# Recognizing a helical face of ribosomal protein eL30

A tyrosine on a helix of eL30, a protein of the large ribosomal subunit, offers a binder two kinds of chemistry: a flat ring to lie against and a hydroxyl to hydrogen-bond with. Around it lie other tyrosines, leucines and a rim of basic side chains.

Target sequence: MSAADKKSKKAMESINSRLALVMKSGKYSMGYKQTLKTLRSGKAKLVIIANNTPSLRKSLIEYYAMLAKAGVHHYSGNNIELGTACGKYFRVCSLSITDPGDSDIIKNVPAEGGQ

Starting minibinder, 77 residues: PSRAARRTRRALRNRDPELAFNILKNNVHEISDEDGIEAAAEIERLLFEEAGEDADDFSEDELLDMGRKLVRALKSQ

Co-folded model of the target and the binder:
Amino acid sequence: MSAADKKSKKAMESINSRLALVMKSGKYSMGYKQTLKTLRSGKAKLVIIANNTPSLRKSLIEYYAMLAKAGVHHYSGNNIELGTACGKYFRVCSLSITDPGDSDIIKNVPAEGGQ
Amino acid sequence: PSRAARRTRRALRNRDPELAFNILKNNVHEISDEDGIEAAAEIERLLFEEAGEDADDFSEDELLDMGRKLVRALKSQ
């Protein structure tokens, strides 16, 4: 495992830990449609997109997030890995965090846009 | 309608939302707001259909609102 791979794995594990705390103490919505609903309503603070999300959906989420002033984090794992990180038995292509709860994920996870 | 608007509609008739989006993005200032908003709403409708998501979904008014947002975002580039 290269040095770049070790750094990426550690960063993903750190994000996974913060995600687990959101699942326990915060509020979120999962899936493309629910993500758009939270961006339209202005509730979304941070959107996390799995690395195998189709490029058109990814682009549209990015445009809507820019208007909603929500951050976008491009998760390094695929939708299976993101689903597992969220404690789910199903694949999650996108996740909208509306309340981080006790998690410092908004402050500490790299994101494009936001505020 | 503008030439770009006609090309966008043709891409959507051919069920090619990626091509339609690229034409819309690259020509957003030439395309009328009405035509751009309709195209953006249809792009999302095709994506929902492709995903197989249920009908507990966006109303027509909500889809048009998302289309207005997309056109506004594209113009801010």

That tyrosine is the target's Y64. In the starting design it meets the binder's helices 3 and 4, while helix 2 lies over the target's L56, L60 and Y63, and an acidic binder loop faces the target's K33. All structures and binding effects here are computed, and none has been checked by experiment. Every edit is to the binder, and each variant is built on the running best and compared with it.

## 1. L70M

The binder's L70, in helix 4, rests against the target's L60, Y63 and Y64. Changing it to methionine is predicted to destabilize the complex severely, and the starting design remains the running best. No reliable binding arrangement emerges. Methionine is also hydrophobic, but longer and unbranched, so this spot probably depends on leucine's shape as well as its nonpolar character.

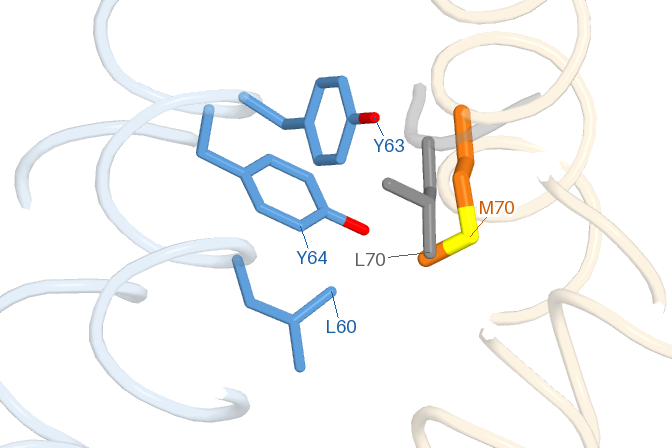
L70M beside the target's L60, Y63 and Y64, with the old side chain gray, the new one orange and target residues blue. Each close-up shows one of several predicted models, with close polar atoms joined by dashes; some don't hold up in repeat predictions, and the text doesn't count them.

## 2. F48I

F48, in binder helix 3, lays its ring against the target's Y32, K33 and L36. The isoleucine variant scores above the starting design and becomes the running best. I48 keeps the same partners, and the neighboring L47 now also reaches the target's R57 and L60. The smaller side chain may let the helix settle closer while still covering the patch.

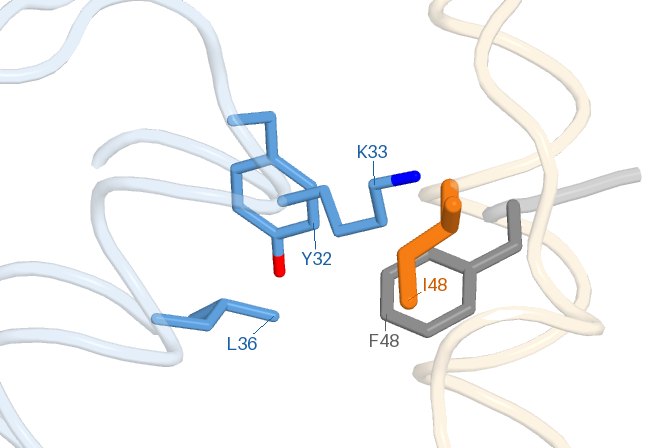
F48I with the target's Y32, K33 and L36.

## 3. A40Q and A73L

Two binder alanines are replaced together. A40, in helix 3, has no consistent target contact, while A73, in helix 4, touches the target's Y63 and L67.

The pair is superior by the score, and both edits are carried forward. Q40 only grazes the target's L60 and Y64, and L73 adds the target's M66 to alanine's partners. Meanwhile the binder's L47 gives up its new contacts, and its K69 leaves Y64. Broader nonpolar coverage by leucine is a plausible benefit, but neither edit is tested alone, so the credit cannot be assigned.

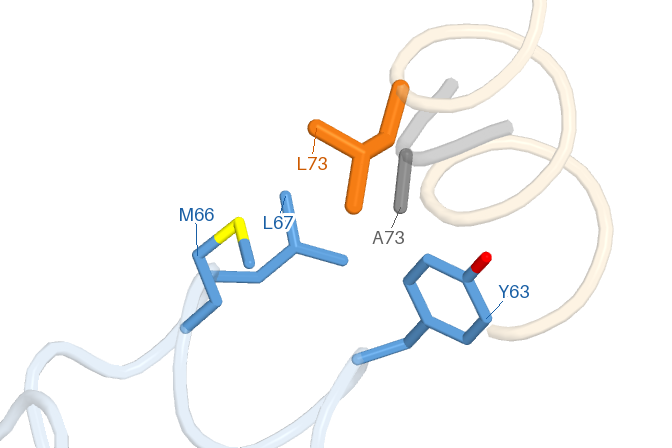
A73L with the target's Y63, M66 and L67.

## 4. E44D

E44, in binder helix 3, hydrogen-bonds to the target's Y32 and Y64 and also leans on Y64. Shortening it to aspartate is predicted to stabilize the complex, making this the new running best.

D44 keeps both interactions with Y64 but loses the bond to Y32. The binder's L47 regains the target's L60, while L73 slips off Y63. The shorter arm may hold its carboxylate at the tyrosine hydroxyl with less flexibility to give up. More hydrogen bonds need not mean a better predicted fit.

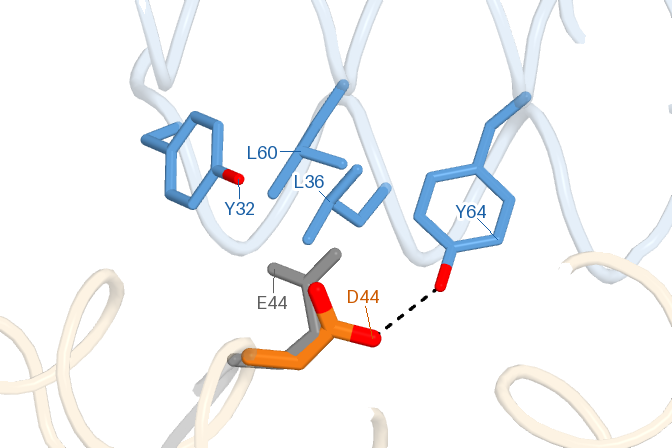
E44D among the target's Y32, L36, L60 and Y64.

## 5. E53D

The same shortening is applied to E53 in the binder's loop, which lies along the target's G31, Y32 and K33 and hydrogen-bonds to the backbone of Y32 and K33. The score hardly moves, and E53 is retained.

D53 touches only K33. The binder also loses D54's backbone bond to K33 and E62's salt bridge to the target's K37, while its A51 gains contact with Y32. These polar links may be worth little overall, since water can replace them at an exposed edge.

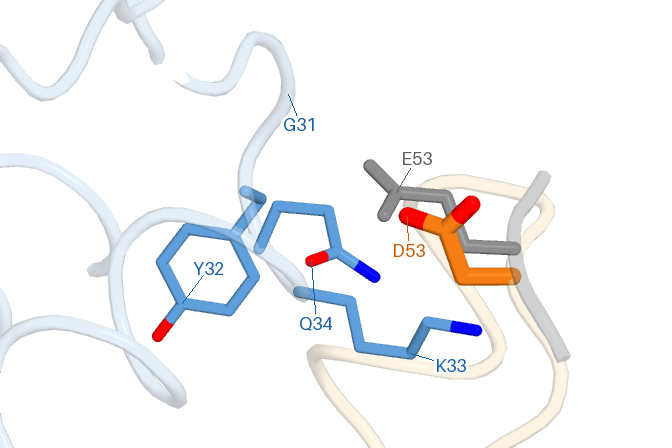
E53D with the target's G31, Y32, K33 and Q34.

## 6. L47F

L47, in binder helix 3, sits among the target's Y32, L56 and L60. With phenylalanine here, the variant scores far below the running best and is discarded. The modeling finds no dependable placement for the binder. A broad, rigid ring probably cannot fit the space that leucine occupies between these side chains.

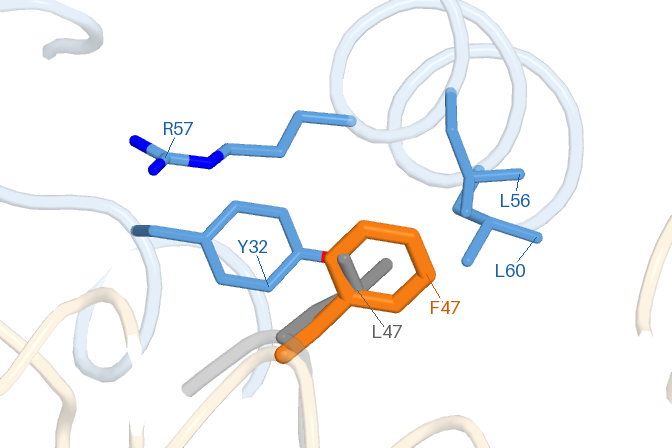
L47F laid onto the earlier design's pose, with the target's Y32, L56, R57 and L60.

## 7. E18Q

E18, in binder helix 2, only brushes the target's S55 and L56. Exchanging its acid for an amide leaves predicted stability about the same, so the edit is not kept. Q18 settles against L56 and the binder's K69 touches the target's L67, while E53 leaves Y32 and E62 loses its salt bridge to K37. The charge at this peripheral position seems to matter little.

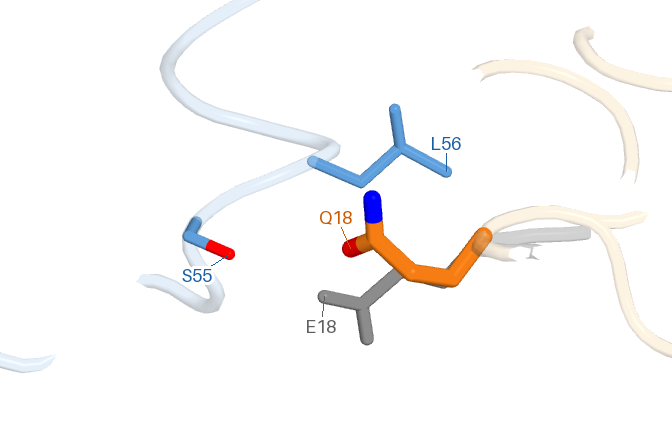
E18Q next to the target's S55 and L56.

## 8. A55G

The binder's A55 lies in the loop after helix 3, without a lasting target contact. The glycine variant is superior by the score and takes over as the running best.

The backbones of G55 and E53 now hydrogen-bond to the target's K33, replacing the bond from D54. Farther away, the binder's E18 bonds to the target's S55 and E50 forms a salt bridge with the target's R57, although L47 loses L60 and E53 no longer presses against K33. Glycine permits backbone angles that alanine disfavors, which may help the loop turn its carbonyls toward the lysine.

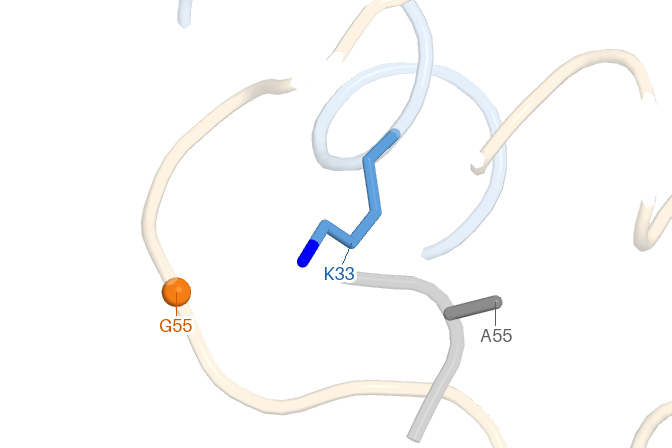
A55G near the target's K33, with the old binder laid onto the new pose.

## 9. E50D

E50, in binder helix 3, pairs with the target's R57. Aspartate scores level with it, and the running best is unchanged. D50 preserves the salt bridge, while the binder's L47 picks up the target's L60 and A51 picks up Y32. Arginine's long, flexible side chain can presumably reach an acid of either length.

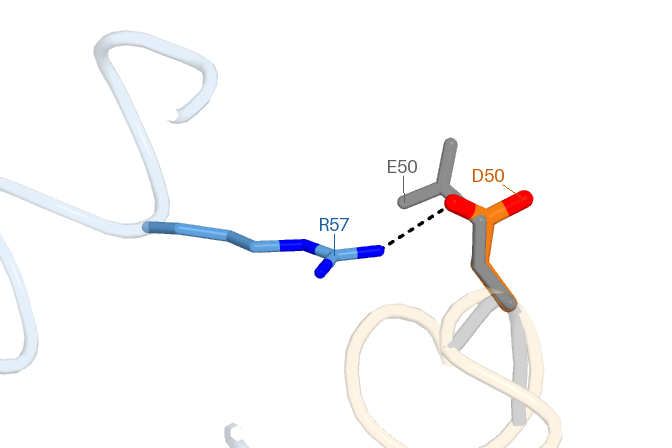
E50D opposite the target's R57.

## 10. L73R

In the running best, L73 of helix 4 covers the target's Y63, M66 and L67. Arginine is neither superior nor inferior by the score, and leucine stays. R73 holds M66 and L67 but not Y63, and the binder's E50 and K69 lose the target's R57 and L67, respectively. Arginine's hydrocarbon stem may stand in for leucine while its charged tip remains in water.

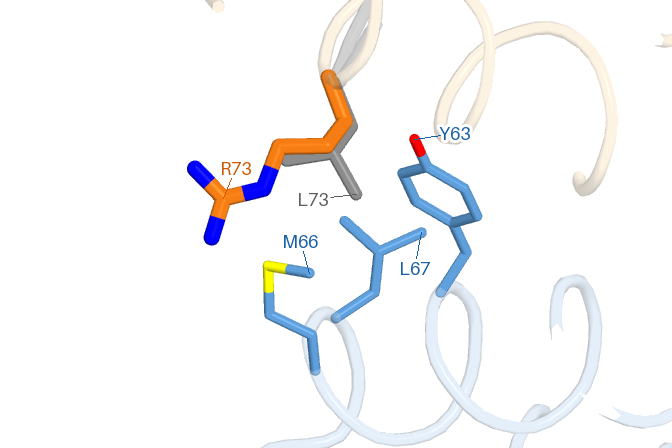
L73R with the target's Y63, M66 and L67.

## 11. L47Y and E53I

The binder's L47, which touches the target's Y32 and L56, becomes tyrosine. Its E53, which lies against G31 and Y32 and hydrogen-bonds to the target backbone at Y32 and K33, becomes isoleucine.

Together they are predicted to destabilize the complex greatly, and neither is kept. The binder shifts: Y47 lands on the target's R40 and Y64, I53 finds no regular partner, F21 leaves L56, and I48 leaves Y32 and K33. Crowding at position 47 would agree with the L47F result, but isoleucine also removes side-chain hydrogen bonding, and the effects cannot be separated.

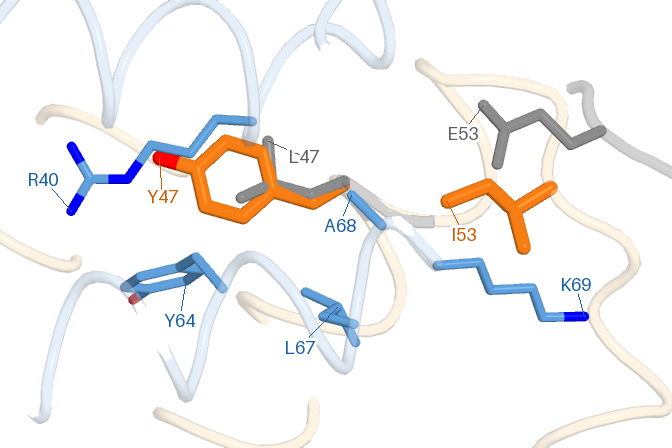
L47Y and E53I with the target's R40, Y64, L67, A68 and K69, the old binder laid onto the new pose.

## 12. P17D

P17, in binder helix 2, rests its ring on the target's L56. The aspartate variant is far inferior by the score and is dropped. It yields no trustworthy model of the complex. A charge against leucine is probably costly, and losing proline's rigid backbone may also disturb this part of the helix.

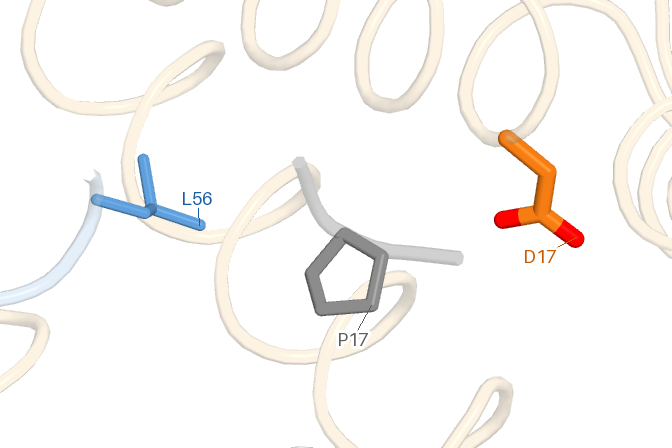
P17D laid onto the earlier design's pose, beside the target's L56.

## 13. F21A

F21, a turn farther along binder helix 2, spans the target's L56, L60 and Y63. Cutting it back to alanine scores far below the running best, so phenylalanine remains. The binder has no well-defined position in the prediction. A methyl group cannot bridge these side chains, and the edit likely leaves a gap in the hydrophobic center of the interface.

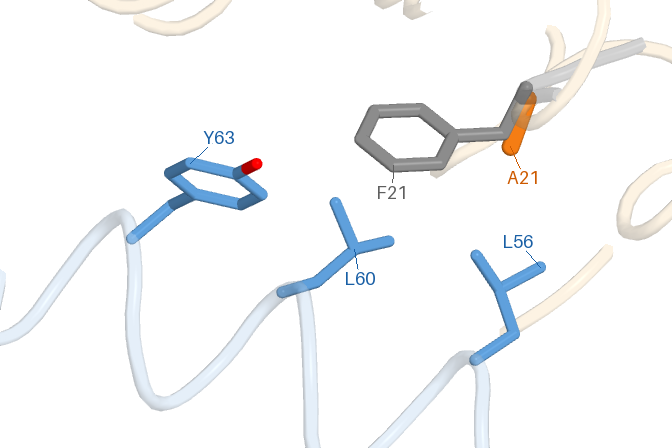
F21A laid onto the earlier design's pose, with the target's L56, L60 and Y63.

## 14. Q40M

The binder's Q40, in helix 3, makes only glancing contact with the target's L60 and Y64. Methionine brings no clear change in score and is not adopted. M40 does rest on L60, as does the binder's L47, while its F58 loses the target's K33. The added nonpolar contact may be too marginal to help, or may be offset by that loss.

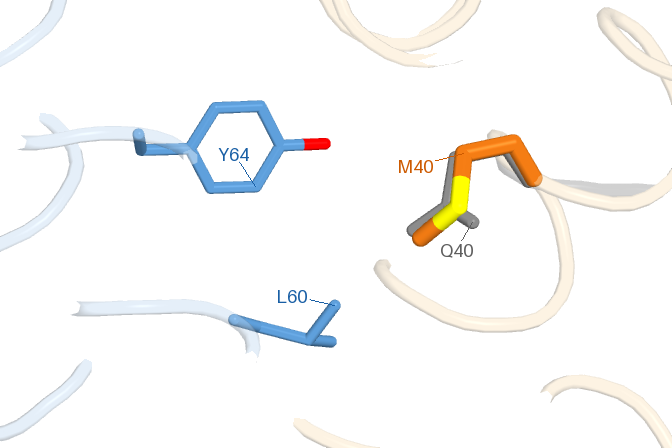
Q40M near the target's L60 and Y64.

## 15. D44K and L47P

Both edits fall in binder helix 3, where D44 touches and hydrogen-bonds to the target's Y64, and L47 meets Y32 and L56. The variant is much inferior by the score, leaving the running best in place. No credible complex is predicted. Lysine reverses the charge beside Y64, and proline both removes leucine's reach and tends to break a helix. Either could be responsible.

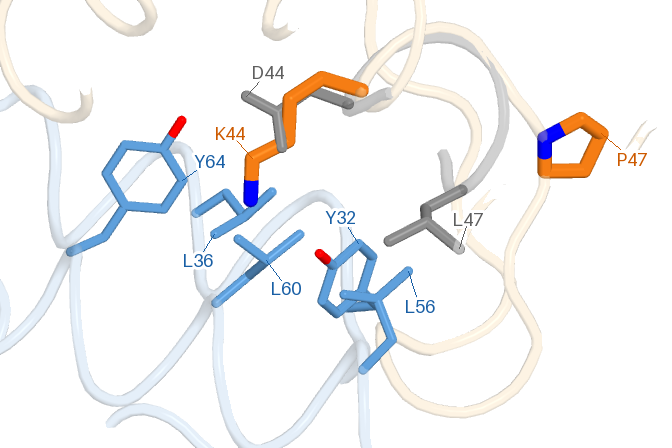
D44K and L47P laid onto the earlier design's pose, with the target's Y32, L36, L56, L60 and Y64.

## 16. L74P

L74, near the end of binder helix 4, lies against the target's Y63. Proline is predicted to destabilize the complex sharply and is rejected. The binder's placement becomes uncertain. Lacking a backbone amide hydrogen, proline may distort the turn that also carries L70, besides removing leucine's contact with the tyrosine.

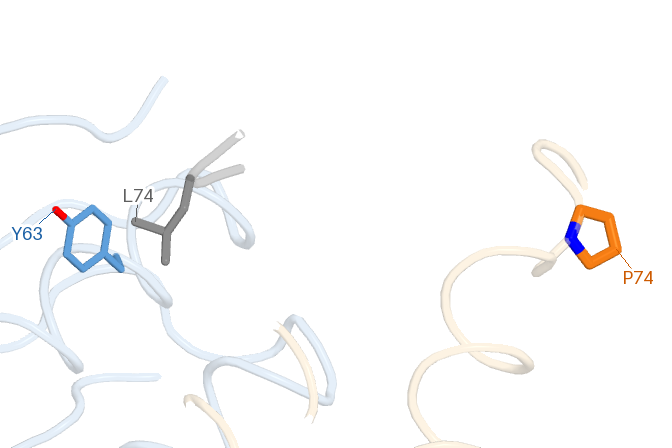
L74P laid onto the earlier design's pose, beside the target's Y63.

## 17. L73V

The binder's L73, over the target's Y63, M66 and L67, is shortened to valine. The two designs score about alike, and leucine is kept. V73 retains Y63 and L67 but no longer reaches M66. Since arginine is also tolerated, this position appears to accept varied side chains that cover part of the patch.

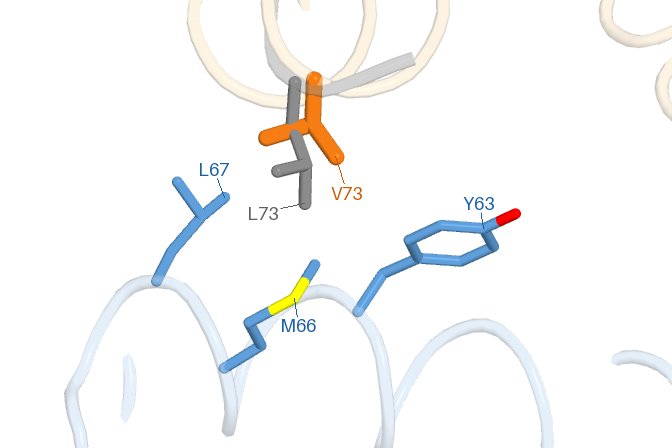
L73V with the target's Y63, M66 and L67.

## What the target wants from a binder

The best design overall is variant 8, which carries A40Q, E44D, F48I, A55G and A73L. It scores far above the start, and its interface is predicted with confidence.

Final sequence: PSRAARRTRRALRNRDPELAFNILKNNVHEISDEDGIEAQAEIDRLLIEEAGEDGDDFSEDELLDMGRKLVRLLKSQ

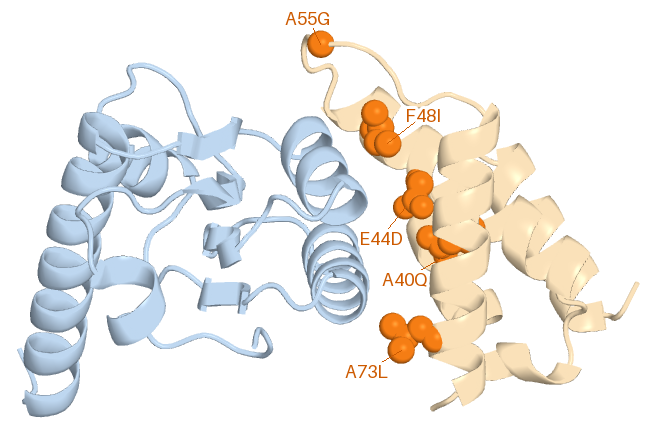
The final complex, with the target pale blue, the binder pale orange and side chains that differ from the start as orange spheres.

The predictions favor a closely fitted nonpolar center. On the binder, that means P17 against the target's L56, a large ring at F21 across L56, L60 and Y63, and leucines at L47 against Y32 and L56, and at L70 and L74 against Y63. Next to the target's Y32, K33 and L36, the compact I48 is preferred to phenylalanine.

Around this center, the models favor a short acid, D44, bonded to the target's Y64, and a glycine, G55, in the loop that offers its backbone to K33. The binder's E50 pairs with the target's R57, its D57 with K33, and its E62 and D65 with R40, although the value of these salt bridges is not isolated. Binder positions 18, 40, 50, 53 and 73 tolerate the single replacements tried.

The edits to avoid, by these predictions, are those that alter the binder's central fit: an aromatic ring at 47, methionine at 70, a small residue at 21, an acid at 17, or proline within the contacting helices.